# Nanobody variants against tryptophan synthase alpha chain

The target is the tryptophan synthase alpha chain (trpA) of Haloarcula marismortui.

Target sequence: MGLERAFADEPAFVPYLAAGDPNYEASLEYVEALARGGADVIELGLPFSEPIAEGKTIQNAIVRSLEAGMTPDRFFQFVEDLDVDVPLVCMTYYNLIYQYGEGDSESRSDSENASGETASQGPRPFVEKAAAVGIEGLVVPDLPGEEAGPLRTACDEFDLDLVFIVAPTTKGDRLERMLEQVSGYVYVQARLGVTGAREDVDDATEDSLARLSDWDVPKAVGFGIKTGAHAERIVSAGADGIIVGSALVDIVAEGHENGDSTDAVADRLEAKARELKEGALRGAAERPQPERT

Starting nanobody, numbered sequentially rather than by an antibody scheme: EVQLVESGGGLVQAGGSLRLSCAASGSTFSDNHMGWYRQAPGKQRVVVAVITSGGSTKYSNSVKGRFTISRDNAKNTVYLQMNSLKPEDTAVYYCARTSIGEYFTQEDHWGQGTQVTVSS

Modelled complex:
């Protein structure tokens, strides 16, 4: 049973951090703090440096991690060094996945080209390594469903889930093709232009969840969740889980800027994780219950 | 229903210029980031330029100084002005709408593409 198991008995809390932010050793402690705080799945960002239009909070986290030396091979070592019992999901972009197997590095290219059998063949080398270190799923935001076949095939071979993101504009045949490729859970993105304000989250959540209501995959909502009250409202509206990134990345960033100890930042992350998970649990308890007859 | 329709591609000699347009229909254009991407034969699709909803721009190193992305929110249109074109700029050019997620940017809709061919 794949990542769906994290959504089976109660609403899932799915935190995100950029792996290696602000450095390797601190980041291990921060991810472990999120697990102690009640994470059911942890999404780890594998940083890359291509130009993209990400928000400033996440962009700055990526820069801190890269400047501290994060690479794909260090990311895989980071995953092996983690001491957590919850499923780990890698979030990255398809070009990085594809290039990992191409042998663009001088040492990697020489080794694999000499043998001929392991020269880069699309996404398979990345997926094989991710599975070997214990990653259970991938989130690849830039990969449309109609182009996902090679990655889906590799994920099937190595038993990884492939999580897709449903945006407010994802409709019709594109939505159906994407949902045919998805496994584990679907990331439900809130309506465009809406950020974590008190009222706007509920409307965007209801519209997105309604569009997906005929599909049996778990639905995790990610957008602007900062407090237990936000988590509570999203889950009471029908979400199967919550995805939280920027609020947690902000805690890491503030601790780094202020020179706070790793232990102090880890404690704040654990406390915020607990607040968010408890909010999700309250939201589930508030759902309209079908009458039992 | 969102549609993105590219136009303005064609054959041009090296050193020449082209202006690509991408007309968007459907939801609120002004709230979205827009980008131009290209795919050369046998290569992966790569980013060329991005423009945020607020008008800030970013460019790949291979086109910086030669290409300009711009937007006209009244016309729901994004443009790519391509100057000093080189044979290596030959590709199918795609526009895309992007949305800002919790920790990522996703291209949530793609156009069908327009061919640009630069001859020497």
């Amino acid at each position: 049973m794949g990542l769906e198991r994290a959504f089976a008995d109660e609403p899932a809390f799915v935190p995100y951090l950029a792996a290696g932010d602000p450095n390797y050793e601190a980041s291990l402690e921060y991810v472990e703090a999120l697990a102690r705080g009640g994470a059911d799945v942890i999404e780890l960002g594998l940083p890359f440096s291509e130009p993209i239009a990400e928000g400033k909070t996440i962009q700055n986290a990526i820069v801190r991690s890269l400047e501290a030396g994060m690479t794909p091979d260090r990311f895989f070592q980071f995953v092996e060094d983690l001491d957590v019992d919850v499923p780990l999901v890698c979030m990255t972009y398809y070009n990085l996945i594809y290039q990992y197997g191409e042998g663009d590095s001088e040492s990697r290219s020489d080794s694999e080209n000499a043998s001929g059998e392991t020269a880069s063949q699309g996404p398979r080398p990345f997926v094989e390594k991710a599975a070997a270190v214990g990653i259970e799923g991938l989130v690849v935001p830039d990969l449309p469903g109609e182009e996902a076949g090679p990655l889906r095939t590799a994920c099937d071979e190595f038993d990884l889930d492939l999580v897709f993101i449903v945006a407010p504009t994802t409709k019709g045949d594109r939505l159906e093709r994407m949902l045919e490729q998805v496994s584990g859970y679907v990331y439900v993105q809130a309506r465009l232009g809406v950020t974590g304000a008190r009222e706007d989250v509920d409307d965007a959540t209801e519209d997105s969840l309604a569009r997906l209501s005929d599909w049996d995959v778990p639905k995790a909502v990610g957008f602007g969740i900062k407090t237990g009250a936000h988590a509570e409202r999203i889950v009471s509206a029908g979400a199967d889980g919550i995805i939280v990134g920027s609020a947690l990345v902000d805690i890491v960033a503030e601790g780094h800027e202020n020179g706070d100890s790793t232990d102090a930042v880890a404690d704040r992350l654990e406390a915020k994780a607990r607040e968010l998970k408890e909010g999700a649990l309250r939201g589930a308890a508030e759902r309209p219950q079908p009458e039992r007859t | 229903e969102v549609q993105l329709v590219e136009s303005g591609g064609g054959l041009v000699q090296a050193g020449g210029s082209l202006r690509l347009s991408c007309a968007a229909s459907g939801s609120t254009f002004s709230d979205n980031h827009m980008g131009w991407y290209r795919q050369a034969p046998g290569k992966q699709r790569v980013v060329v330029a991005v423009i945020t909803s607020g008008g800030s721009t970013k460019y790949s190193n291979s086109v910086k100084g030669r290409f300009t992305i711009s937007r006209d929110n009244a016309k729901n249109t994004v443009y790519l002005q391509m100057n000093s074109l080189k044979p290596e700029d030959t590709a199918v050019y795609y526009c895309a709408r992007t949305s800002i997620g919790e920790y990522f940017t996703q291209e949530d809709h793609w156009g069908q593409g327009t061919q640009v061919t630069v001859s020497s």

All structures and changes in binding described here are computed predictions, and none has been checked by measurement.

## 1. What does E102S+F104H do to the starting design?

This variant is a poorer predicted binder. In the starting CDR3 loop, E102 hydrogen-bonds to target G224, G245 and S246, while F104 rests against target P141, I165 and Y187. The variant cannot be placed reliably, so its contacts are unknown. Losing the carboxylate or making the ring more polar could each be costly. The starting design remains the template, the sequence on which the next variant is built.

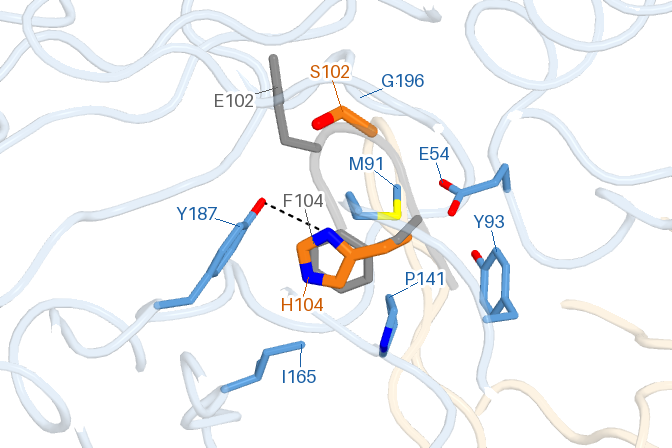
E102S+F104H, with old side chains in gray, new ones in orange and target residues, including P141, I165 and Y187, in blue. The close-ups each come from a single predicted structure, whose polar contacts are dashed; the text follows the consensus of the predictions, so the two can differ.

## 2. How does S27N affect binding?

S27N is predicted to weaken binding and is dropped. S27, in CDR1, has no lasting contact with the target, and the variant's position is uncertain, so the contacts do not explain the result.

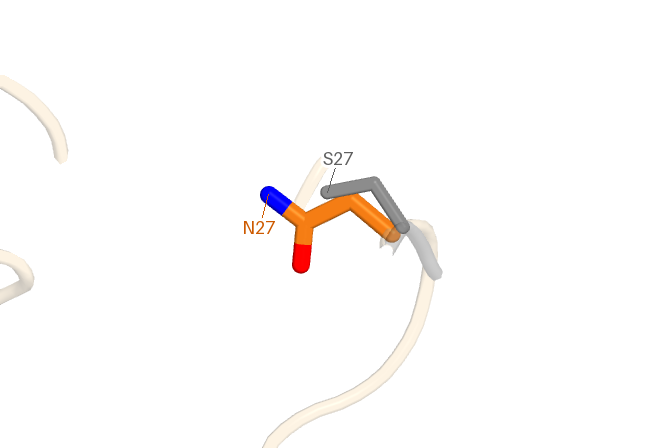
S27N, with the old binder laid onto the new pose and no target residue near enough to draw.

## 3. What follows from H33A+H109D?

The pair is predicted to be neutral, and the template stays. In CDR1, alanine gives up the contact H33 makes with target A53. In CDR3, H109 only grazes target R174, whereas D109 forms a salt bridge with it. The gain and loss may offset each other, or both may matter little.

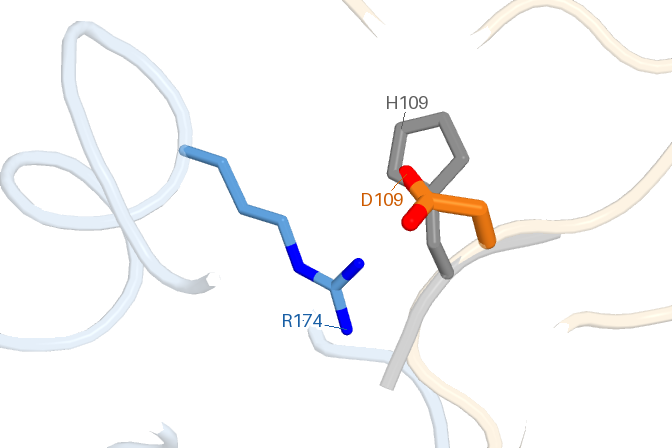
H109D beside target R174.

## 4. How does I100Y+E102D compare with the template?

It is a better predicted binder and becomes the template. The backbone of I100 hydrogen-bonds to target Q189, while Y100 here only brushes target A53, G55, Q189 and V194. The shorter D102 loses glutamate's bond to target G224 but keeps those to G245 and S246.

Backbone amides and a serine hydroxyl are natural partners for a carboxylate, and a shorter side chain may reach them with less freedom to lose. Neither replacement is tested alone, however, so neither can take the credit.

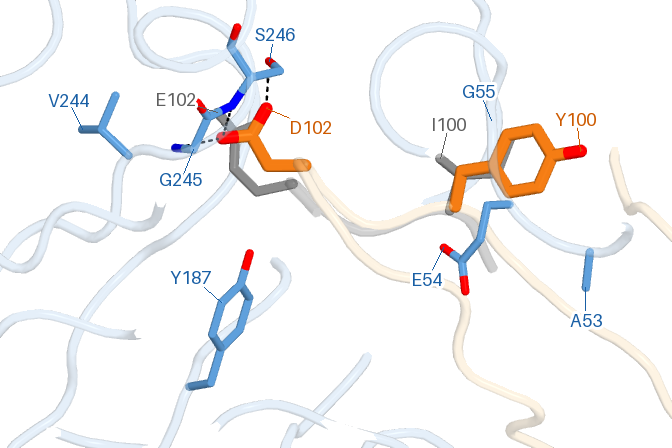
I100Y+E102D with target residues including A53, G55, G245 and S246.

## 5. What is the effect of K58L+S99F?

Predicted binding is about the same, so neither replacement is kept. In CDR2, leucine trades lysine's hydrogen bond to the target E54 backbone for contact with A53, and still meets I52. In CDR3, S99 scarcely reaches the target, whereas F99 lies against its A167 and T169. Binder N61 and T105 also lose hydrogen bonds, which may cancel the added packing.

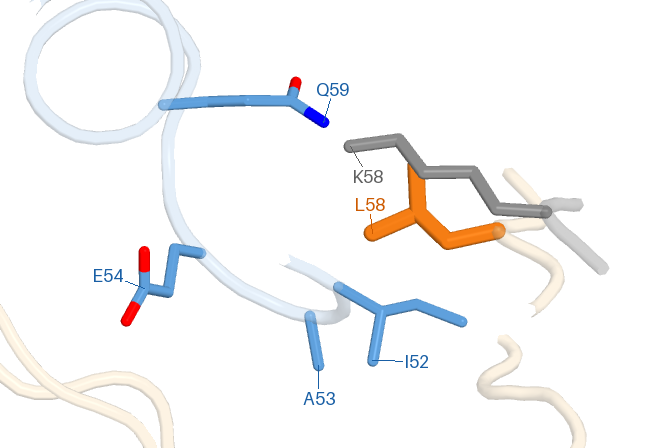
K58L among target I52, A53, E54 and Q59.

## 6. How does R97H+Y103L fare?

It is predicted to impair binding severely and is set aside. In the template, R97 hydrogen-bonds to target T169. Y103 fills a largely hydrophobic pocket of target Y16, I58, M91, Y187, I243 and G245, and hydrogen-bonds to target E43.

No dependable arrangement emerges for the variant. Leucine lacks both the ring and the hydroxyl that suit this pocket, a plausible cause, though R97H may contribute too.

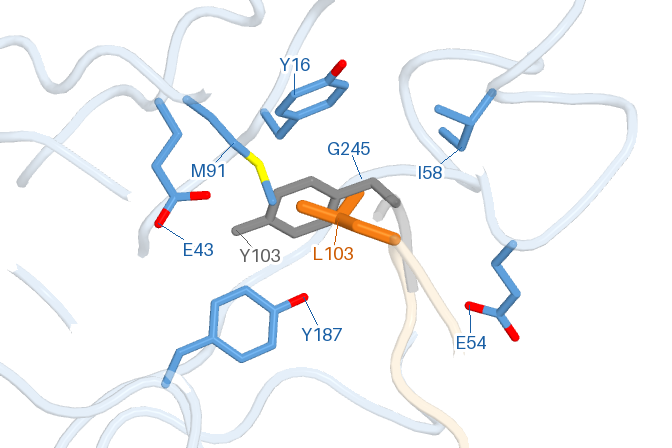
Y103L with target residues including Y16, E43, I58, M91 and Y187.

## 7. What happens with Y100I+G101D?

By the model, this variant is far less likely to bind, and the template is unchanged. Y100 and G101 touch the target only lightly, both near its Q189, and their replacements cannot be located with confidence. Since the starting design accommodates isoleucine at 100, suspicion falls on G101D, although it is not isolated. Glycine may allow a tight turn that leaves no room for a charged side chain.

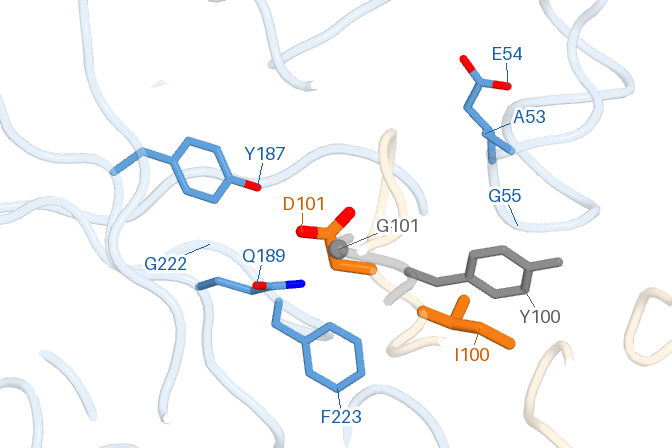
Y100I+G101D with target residues including E54, Y187, Q189 and F223.

## 8. What does S99H+E107N change?

These replacements are predicted to strengthen binding, and both enter the template. H99 hydrogen-bonds to target Q189, which serine only skims. E107 sits at the edge of target P141 and D142, while N107 makes no persistent contact. The benefit could come from the new bond, from removing a negative charge near target D142, or from both.

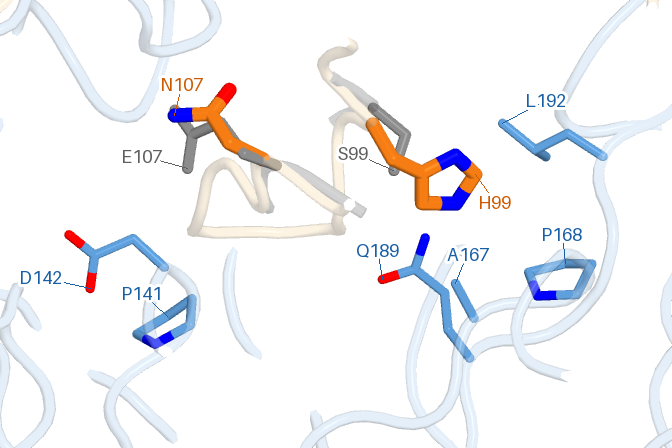
S99H+E107N with target residues including P141, D142, Q189 and L192.

## 9. How does N107W compare with the template?

N107W leaves predicted binding essentially unchanged and is not carried forward. Unlike asparagine, tryptophan lies against target A53, Y93 and D142, and its backbone hydrogen-bonds to that of target P141. Added contacts alone are thus no guarantee of a better prediction.

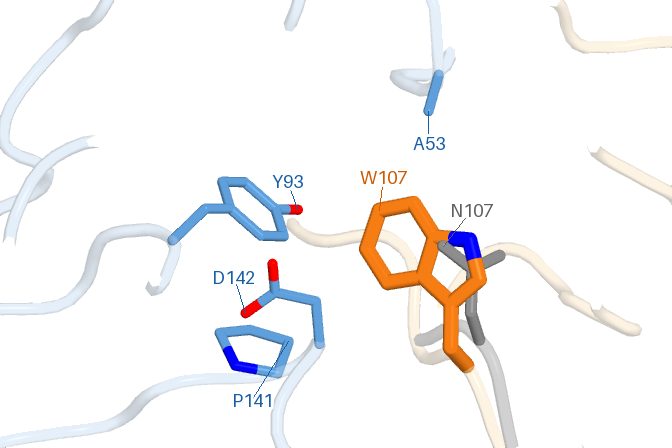
N107W among target A53, Y93, P141 and D142.

## 10. What follows from F104Q?

The replacement is predicted to be neutral, so F104 stays. Its ring contacts target M91, P141, I165, Y187 and Q189. Glutamine still meets M91, P141 and I165 and hydrogen-bonds to Y187, which may compensate for the missing ring. Aromatic character appears dispensable here.

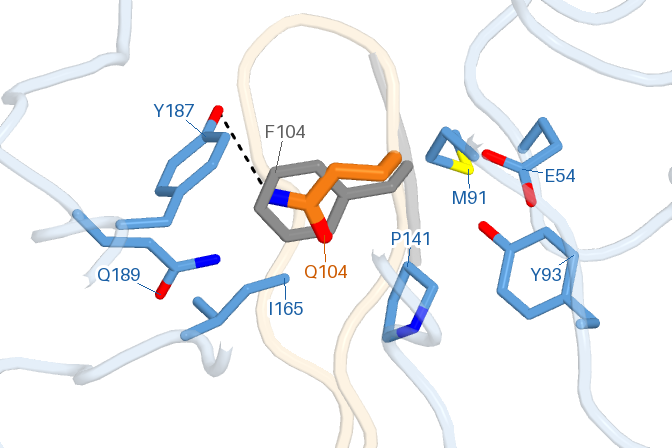
F104Q with target residues including M91, P141, I165 and Y187.

## 11. What is the effect of N107F?

N107F is predicted to improve binding and joins the template. Where asparagine has no stable partner, phenylalanine settles against target Y93 and D142, although binder T105 loses its packing with target A53. As the only replacement, it earns the credit. Tryptophan reaches the same residues without benefit, so the smaller ring may fit more comfortably, but the contacts do not settle why the two differ.

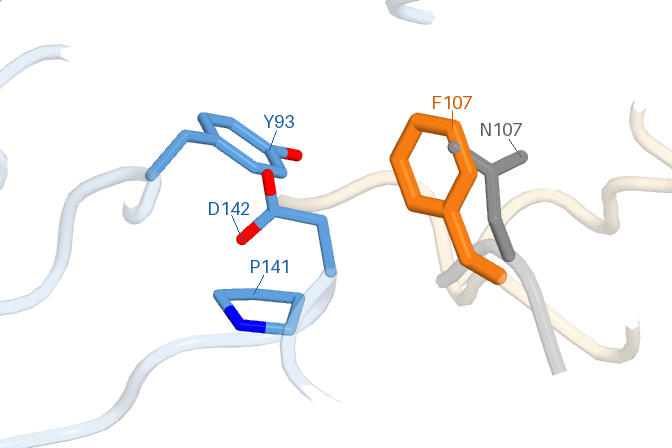
N107F beside target Y93, P141 and D142.

## 12. How does H99L+D102V fare?

The pair is predicted to be strongly deleterious and is discarded. In the current template, H99 leans on target L192, and D102 lies against target F223 while hydrogen-bonding to G245 and S246. The variant has no trustworthy placement. A valine side chain cannot make those bonds, which may explain the loss, though H99L could share responsibility.

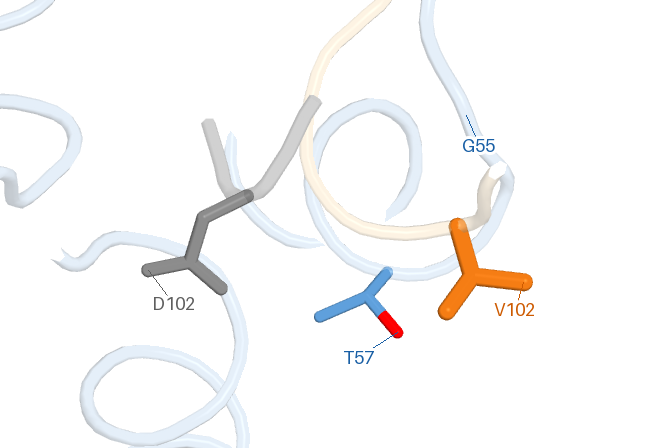
D102V near target G55 and T57, with the old binder laid onto the new pose.

## 13. What happens with Y100R+Y103W?

This variant is probably a poorer predicted binder, so the template stands. Y100 now rests on target E54 and G55 and bonds through its backbone to target Q189, whereas R100 makes only glancing contacts. W103 occupies tyrosine's pocket but loses the hydrogen bond to target E43 and the contact with M91. Binder D102 also loses its hold on target G245. The larger ring may displace its neighbor, but its effect cannot be separated from that of Y100R.

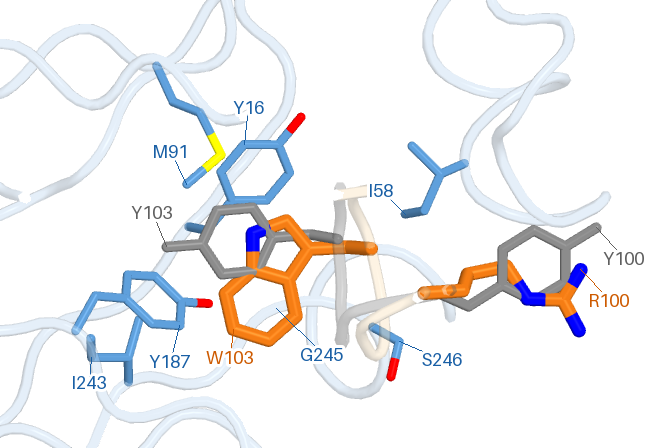
Y100R+Y103W with target residues including Y16, I58, Y187, I243 and G245.

## 14. How does D102F affect binding?

D102F makes a far poorer predicted binder and is not kept. Aspartate's hydrogen bonds to target G245 and S246 are unavailable to a bulky, nonpolar ring, and the model finds no convincing way to seat the variant. This single replacement isolates the importance of position 102 and suggests that a carboxylate suits the site, consistent with the variants carrying serine or valine there.

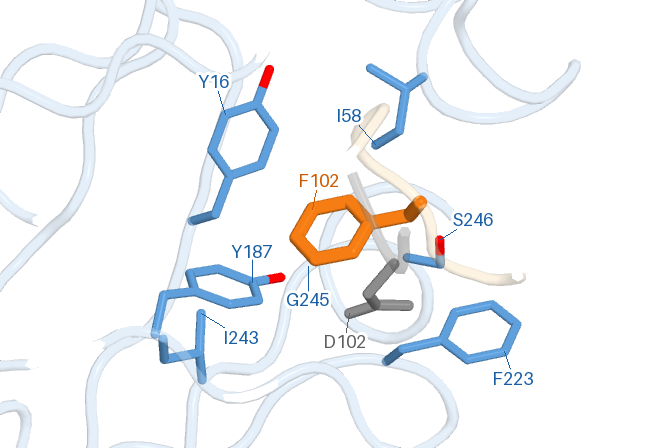
D102F with target residues including F223, I243, G245 and S246.

## The best design and what the target favors

The best design of the series carries S99H+I100Y+E102D+E107F relative to the start. It is a far better predicted binder than the starting nanobody, and its interface is modelled with moderate confidence.

Final sequence: EVQLVESGGGLVQAGGSLRLSCAASGSTFSDNHMGWYRQAPGKQRVVVAVITSGGSTKYSNSVKGRFTISRDNAKNTVYLQMNSLKPEDTAVYYCARTHYGDYFTQFDHWGQGTQVTVSS

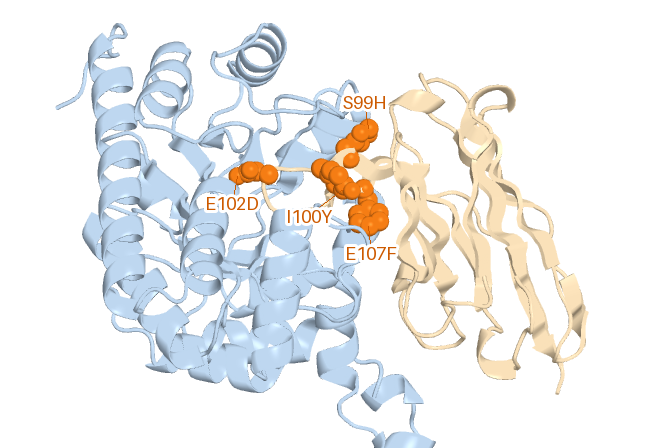
The whole final complex, with the target in pale blue, the binder in pale orange and side chains that differ from the start as orange spheres.

CDR3 carries most of the modelled interface, supported by a salt bridge from framework R45 to target E147 and by binder V47, V50 and K58 around target I52. The predictions favor an acidic residue at binder position 102, facing target G245 and S246, and tyrosine at 103, filling the pocket and reaching target E43. At 107 they prefer phenylalanine to asparagine or tryptophan. H99, Y100 and the choice of aspartate over glutamate at 102 are favored only as parts of pairs, while position 104 accepts phenylalanine or glutamine.

The predictions argue most directly against a bulky nonpolar residue at 102. Paired replacements also suggest avoiding aspartate in place of G101, leucine at 103 and, less certainly, tryptophan at 103.